The target was a bacterial DUF2635 domain-containing protein.

Target sequence: MEKPKVPTFTIKPRAGIAVKDPETLEPLKKTGESKPRNTYWLRRVSDGDCTVVEPSTKQTTIKKEAKS

Starting antibody Fv, with heavy (HC) and light (LC) chains each numbered sequentially: VH: EVQLVQSGAEVKKPGSSVKVSCKASGGSIKYAKLSWVRQAPGQGLEWMGVIRPIYDTTNYAQKFQGRVTITADESTSTAYMELSSLRSEDTAVYYCARIERGYFIFDYWGQGTLVTVSS VL: NFMLTQPHSVSESPGKTVTISCTRSSGFGSGDLLQWYQQRPGSAPTTVIYENSKRASGVPDRFSGSIDSSSNSASLTISGLKTEDEADYYCQSWDVYTQRYVFGGGTKLTVL

A model of the two together, with the target as the first chain:
């Protein structure tokens, strides 16, 4: 039986805020990282220390589309 | 112990605005979240919006977007909710509530403020 | 985003056990946290259960909360029902994508 997989989301720190992963002890990348959608990371988003990156592969393309 | 004390009841005419205050005691509001929840007579709880004073950021329920403004004054430990373009359907008890840092619960509630909108 | 659905009312006799359900339209996954509030007439709501199953301070142990992910539901269970348990009960969660707090419609508990 496969273990249930924890869903993930991509989050980034609020500008000027350092946010560490409590397991790796590494700061979250400014551009965002995929993290488990667990209580710890949900608390960071709820308090405003992190924001959810839109579920889109167009982060760079969005800038290019703005040229129109 | 945190206590939330709200401003008194108000009677308003349709088309006007109301601004309700919520003063917190027992600590700074800077790191908490302050939320407003209303309840029309005989109805359930309806979330309106929240402010994070530390970042001065707000999120509003879609139903109230454009009509509600939530603000906070850290120096007086007071949050405010202003609802504009009032209609009779806005008659309700308006609660402020505090959500502590790192939590999702409305763990401290004000006493409620009755706003009656009548023509 | 999601909705929380509760039965409009439930009733049960004193001394018995009642369960109030709360169904989330998007289901319950890891990290989805649910709260329960009690509201008596004329009063602000008070916390009963937070983070799915944790009892708020001063709440009797006959109140318990649980999640059943197979049925996408949370349950508030009240054993040894007392007449003072007659109240409205609300479930509540938070949606990370819209950053909205969501309440269920509320359940009126009658103890007869």
């Amino acid at each position: 039986m496969e273990k249930p997989k924890v869903p993930t989301f991509t989050i980034k720190p609020r500008a000027g805020i350092a946010v560490k992963d409590p397991e790796t002890l590494e700061p979250l990348k400014k551009t965002g990282e995929s993290k488990p959608r667990n209580t710890y990371w949900l608390r960071r988003v709820s308090d405003g220390d992190c924001t959810v990156v839109e579920p889109s592969t167009k982060q760079t393309t969005i800038k290019k589309e703005a040229k129109s | 112990e945190v206590q939330l004390v709200q401003s008194g009841a108000e009677v308003k005419k349709p088309g006007s605005s109301v601004k309700v205050s919520c003063k917190a005691s027992g600590g700074s509001i800077k790191y908490a979240k302050l939320s407003w929840v209303r309840q029309a007579p005989g109805q359930g709880l309806e979330w309106m919006g929240v402010i994070r004073p530390i970042y001065d950021t707000t999120n509003y329920a879609q139903k109230f977007q454009g009509r509600v403004t939530i603000t906070a004054d850290e120096s007086t430990s007071t949050a405010y909710m202003e609802l504009s373009s009032l209609r009779s359907e806005d008659t309700a008890v308006y609660y402020c509530a505090r959500i502590e840092r790192g939590y999702f619960i409305f763990d401290y509630w004000g006493q409620g403020t009755l706003v009656t909108v009548s023509s | 985003n999601f909705m929380l659905t509760q039965p409009h009312s439930v009733s049960e006799s004193p001394g018995k056990t009642v369960t109030i359900s709360c169904t989330r339209s998007s289901g319950f996954g890891s990290g989805d946290l649910l709260q329960w509030y009690q509201q008596r007439p004329g009063s602000a709501p008070t916390t009963v259960i937070y983070e799915n199953s944790k009892r708020a301070s001063g709440v009797p142990d006959r109140f318990s909360g649980s999640i059943d992910s197979s049925s996408n539901s949370a349950s508030l269970t009240i054993s040894g029902l007392k007449t003072e348990d007659e109240a409205d009960y609300y479930c509540q969660s938070w949606d990370v994508y819209t950053q909205r707090y969501v309440f269920g419609g509320g359940t009126k508990l009658t103890v007869l």

All structures and effects on binding were predicted by computation, and none was measured experimentally.

## Candidate 1

With HC R52→N, the binder was predicted to hold the target about as firmly as before. In CDR-H2, arginine had hydrogen-bonded to the backbone of target S46 and rested against D47 and G48. Asparagine bonded to the D47 backbone instead, and HC R101 gained contact with that residue, perhaps compensating. The starting design remained the incumbent.

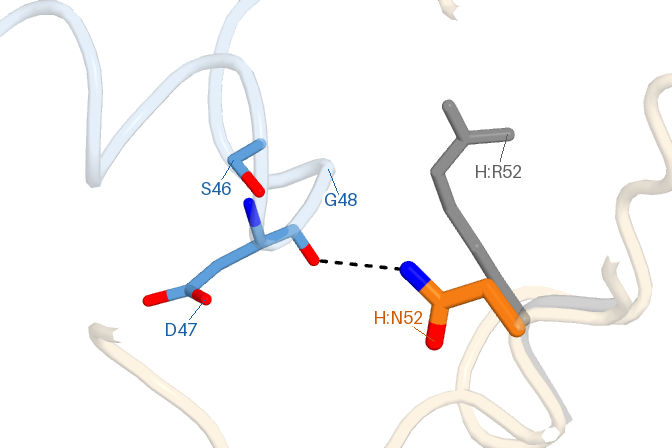
HC R52→N near target S46, D47 and G48 (blue), with the old binder overlaid on the new pose, the old side chain gray and the new one orange. The close-ups each come from a single predicted structure, whose polar contacts are dashed; only those that persist from model to model count as bonds in the text.

## Candidate 2

Relative to the incumbent, LC V96→I lowered predicted affinity. This CDR-L3 valine had nestled against target F9, L42 and V45. The variant could not be placed reliably on the target, so contacts could not explain the loss. Valine stayed.

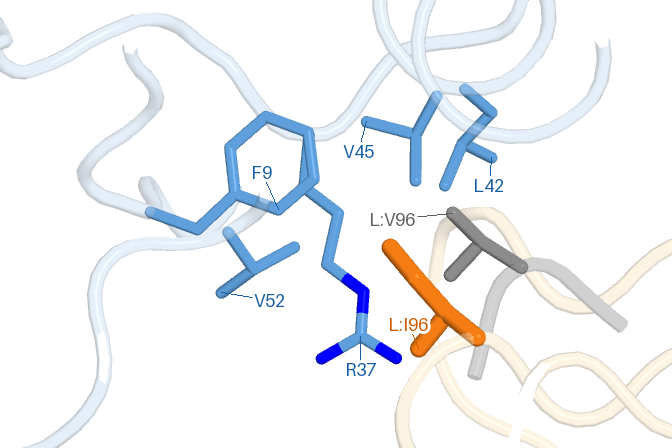
LC V96→I with target F9, R37, L42, V45 and V52.

## Candidate 3

LC L33→E was a winner for predicted binding, by a wide margin. In CDR-L1, leucine had only grazed target T39. Glutamate lay against T39 and formed a salt bridge with target R43, which probably drove the gain by giving that positive charge another acidic partner alongside LC E51. Nearby, LC S30 gained hydrogen bonds to target R37. This candidate became the incumbent.

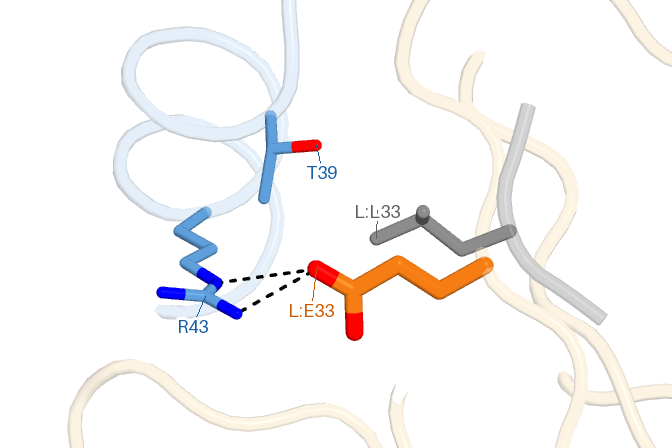
LC L33→E with target T39 and R43.

## Candidate 4

HC Y103→K and LC W94→F, applied together, yielded a tighter binder in the model. Either residue at HC 103, in CDR-H3, only brushed target S46 and D47. In CDR-L3, the smaller phenylalanine ring kept contact with target V45 and S46 but gave up L42. Hydrogen bonds appeared from LC E33 to target T39 and from LC Y97 to target R37, while HC R101 lost its salt bridge with target D49. Neither change could be credited alone, and both entered the incumbent.

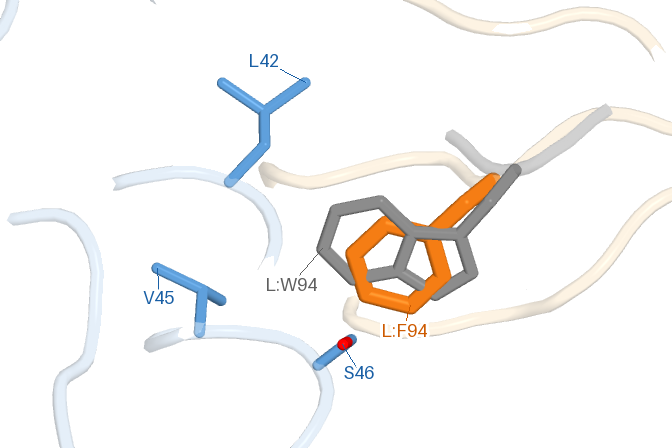
LC W94→F with target L42, V45 and S46.

## Candidate 5

The computed effect of HC R52→T on binding was unfavorable. Arginine had leaned on target D47, which the shorter threonine scarcely reached. HC K103 also came near the like-charged target R43. Either could have contributed, and arginine was retained.

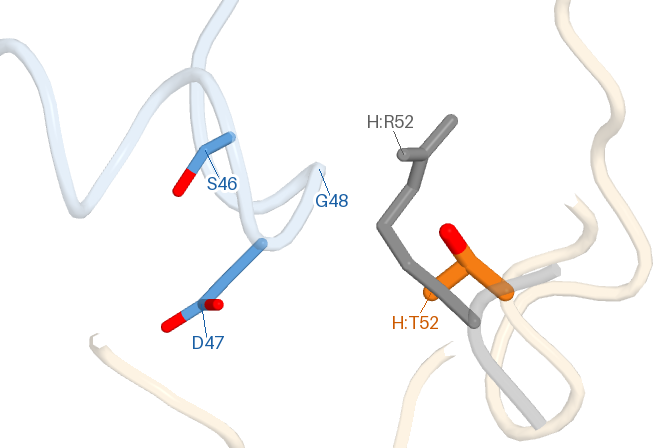
HC R52→T with target S46, D47 and G48.

## Candidate 6

With HC K33→T, the binder was predicted to hold the target far less firmly. The CDR-H1 lysine had made a hydrogen bond to target S46 and a salt bridge with D47. Threonine, short and uncharged, merely skimmed S46. New hydrogen bonds to S46 from elsewhere apparently could not replace the charge pair, and the incumbent stood.

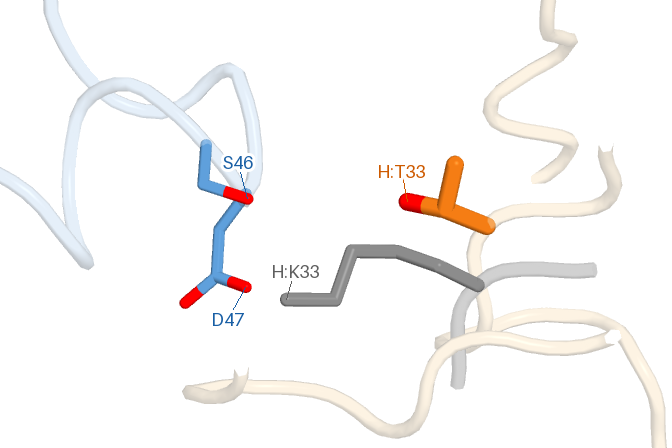
HC K33→T with target S46 and D47.

## Candidate 7

LC S30→D kept predicted affinity near the incumbent's level. Both CDR-L1 residues touched target P7 and bonded to target R37 through their own backbone. Serine's additional bond to the R37 backbone disappeared, suggesting that it mattered little. The change was not carried forward.

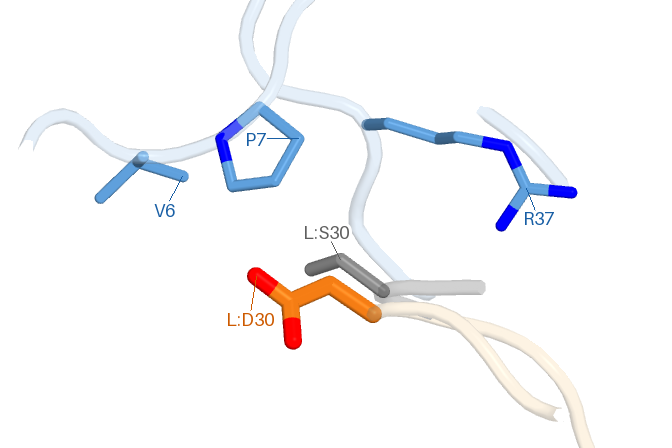
LC S30→D with target V6, P7 and R37.

## Candidate 8

LC D32→S lost to the incumbent on predicted binding. The CDR-L1 aspartate had formed a salt bridge with target R37, whereas serine made only glancing contact with target L42. LC S30 and LC E33 each lost a hydrogen bond too, so the charge pair may have helped position the loop.

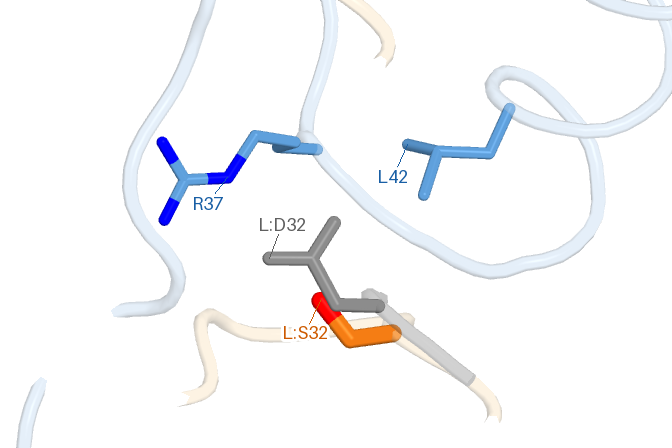
LC D32→S with target R37 and L42.

## Candidate 9

Together, HC Y55→R and HC G102→E yielded a looser binder in the model. In CDR-H2, tyrosine had lain against target R14 and G48 and hydrogen-bonded to D49. Arginine formed a salt bridge with D49 but lost R14. In CDR-H3, glutamate preserved glycine's backbone bonds to target R43 and D47 and paired with R44, but brought its negative charge near D47. The new salt bridges apparently did not cover these costs, and neither change was kept.

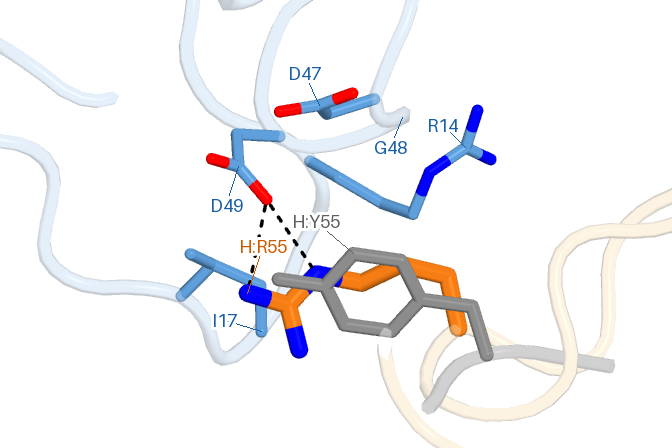
HC Y55→R with target R14, I17, D47, G48 and D49.

## Candidate 10

The computed effect of LC D32→F with LC Y97→L was strongly unfavorable. Phenylalanine forfeited the salt bridge with target R37 and found no stable partner. In CDR-L3, leucine touched R37 but lacked tyrosine's hydrogen bond to it and its contact with target V52. Both changes removed polar partners of R37, a plausible cause of the loss, and both were discarded.

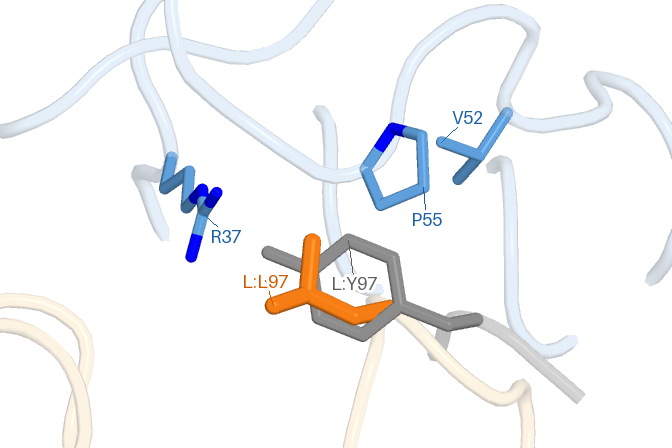
LC Y97→L with target R37, V52 and P55.

## Candidate 11

With LC F94→M and LC Y97→F, the binder was predicted to grip the target much less firmly. Methionine kept contact with target S46 but lost V45. Phenylalanine at LC 97 still met target V52 but had no hydroxyl to bond with R37. The two effects could not be separated, and the incumbent stayed.

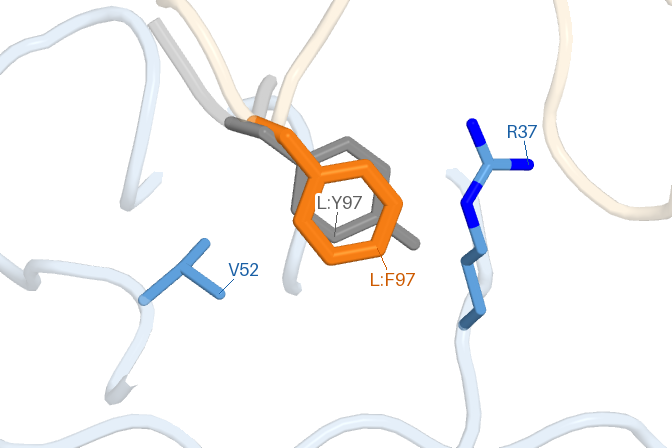
LC Y97→F with target R37 and V52.

## Candidate 12

Against the incumbent, LC Y101→L lowered predicted affinity. This CDR-L3 tyrosine had only brushed target S46, and leucine made no lasting contact. So small a difference did not readily explain the result. Tyrosine was kept.

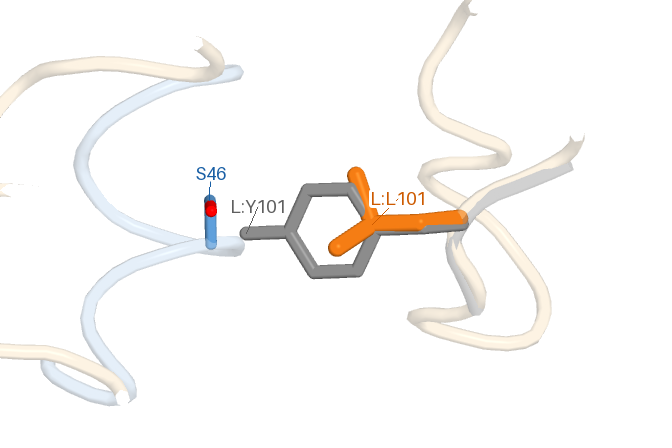
LC Y101→L with target S46.

## Candidate 13

The pair HC F104→Y and LC G31→E lost heavily on predicted binding. In CDR-H3, tyrosine retained phenylalanine's contacts with target L42, R43 and S46 and added hydrogen bonds to the L42 and R43 backbone. In CDR-L1, glutamate pressed against target N38 and L42, while LC S30 and LC E33 lost their hydrogen bonds to the target. Replacing a flexible glycine may have disturbed that loop, though a cost of burying the new hydroxyl was also possible. Neither change was adopted.

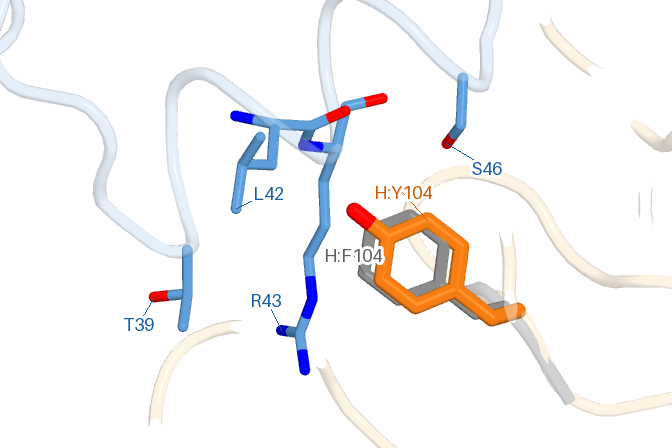
HC F104→Y with target T39, L42, R43 and S46.

## Candidate 14

HC Y55→W and LC D32→E, applied to the incumbent, weakened modelled binding. Tryptophan kept tyrosine's partners and added target I17 and D47, but the backbone bond from HC 55 to target R14 vanished. Glutamate preserved the salt bridge with target R37, while LC E33 lost its hydrogen bond to target T39. Larger side chains may have shifted both loops, and the pair was dropped.

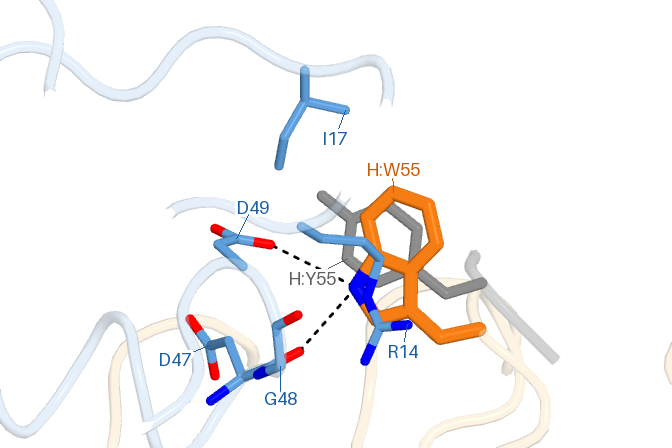
HC Y55→W with target R14, I17, D47, G48 and D49.

## Candidate 15

HC Y55→K had an unfavorable predicted effect. Lysine formed a salt bridge with target D49 and bonded to the D47 backbone, but abandoned R14 and G48. Tyrosine stayed, its fit against those residues seemingly worth more than a charge pair.

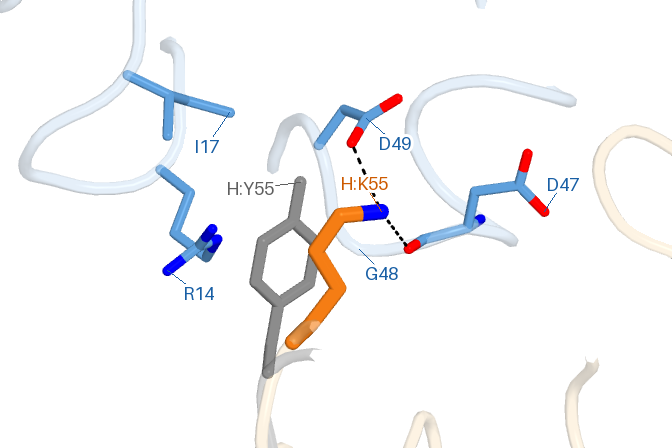
HC Y55→K with target R14, I17, D47, G48 and D49.

## Candidate 16

With LC F94→H, the binder was expected to hold the target far less firmly. Histidine touched target S46 but lost V45, and the hydrogen bonds from LC E33 to target T39 and LC Y97 to target R37 disappeared. A smaller, more polar ring probably suited the valine surface poorly. Phenylalanine remained.

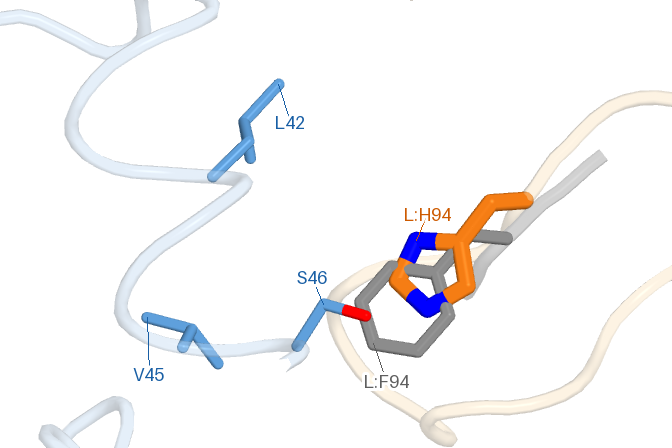
LC F94→H with target L42, V45 and S46.

## Candidate 17

Compared with the incumbent, HC K33→Q with LC V96→R sharply lowered predicted affinity. Glutamine hydrogen-bonded to target S46 but could not form lysine's salt bridge with D47. Arginine lost target V45 and placed a positive charge beside target R37, whose salt bridge with LC D32 broke. Either disruption might have dominated, and both changes were rejected.

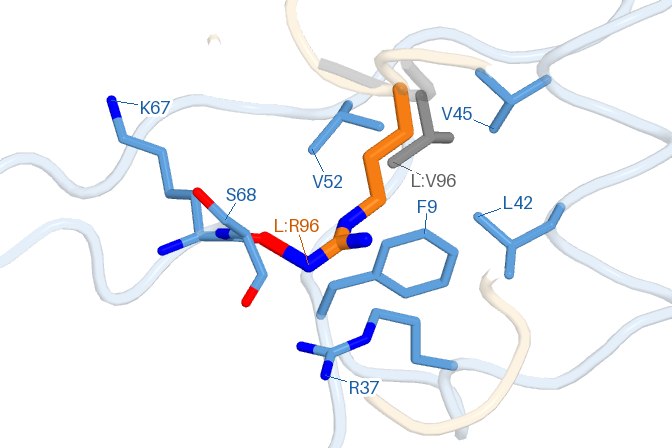
LC V96→R with target F9, R37, L42, V45, V52, K67 and S68.

## What the predictions favored

Candidate 4 was the best design overall. It carried LC L33→E, HC Y103→K and LC W94→F and was predicted to bind far better than the start, with moderate confidence in its modelled interface.

Final sequence: VH: EVQLVQSGAEVKKPGSSVKVSCKASGGSIKYAKLSWVRQAPGQGLEWMGVIRPIYDTTNYAQKFQGRVTITADESTSTAYMELSSLRSEDTAVYYCARIERGKFIFDYWGQGTLVTVSS VL: NFMLTQPHSVSESPGKTVTISCTRSSGFGSGDELQWYQQRPGSAPTTVIYENSKRASGVPDRFSGSIDSSSNSASLTISGLKTEDEADYYCQSFDVYTQRYVFGGGTKLTVL

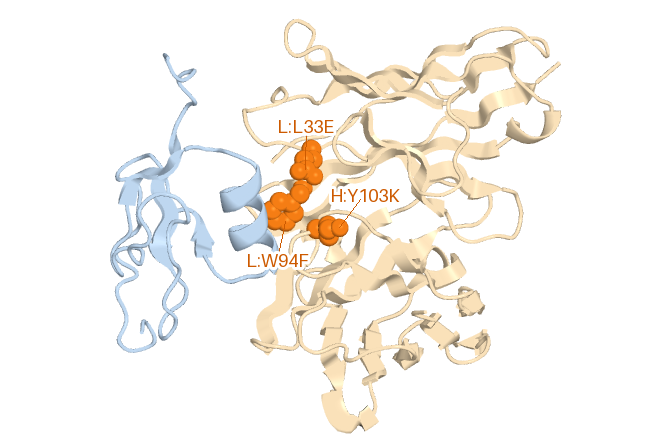
The final complex, with the target pale blue, the binder pale orange and side chains that differ from the start as orange spheres.

The predictions favored complementary charges along the target's helix and the loop before it: lysine at HC 33 for target D47, glutamate at LC 33 for target R43, and aspartate at LC 32 for target R37. Single changes supported each choice.

They also favored nonpolar side chains around target L42 and V45, namely phenylalanine at LC 94, valine at LC 96 and phenylalanine at HC 104. Tyrosine suited HC 55, beside target R14 and D49, and LC 97, beside target R37 and V52, offering both a ring and a hydroxyl. The evidence for HC 104 and LC 97 came only from paired changes, as did that for keeping glycine at HC 102 and LC 31. HC 52 tolerated asparagine in the starting design, and LC 30 later tolerated aspartate.

The changes to avoid, by these predictions, were removing those three charges, losing contact with target V45, trading HC Y55 for a basic residue, and placing threonine at HC 52 or leucine at LC 101. Added hydrogen bonds or salt bridges did not ensure better predicted binding when existing contacts were lost in exchange.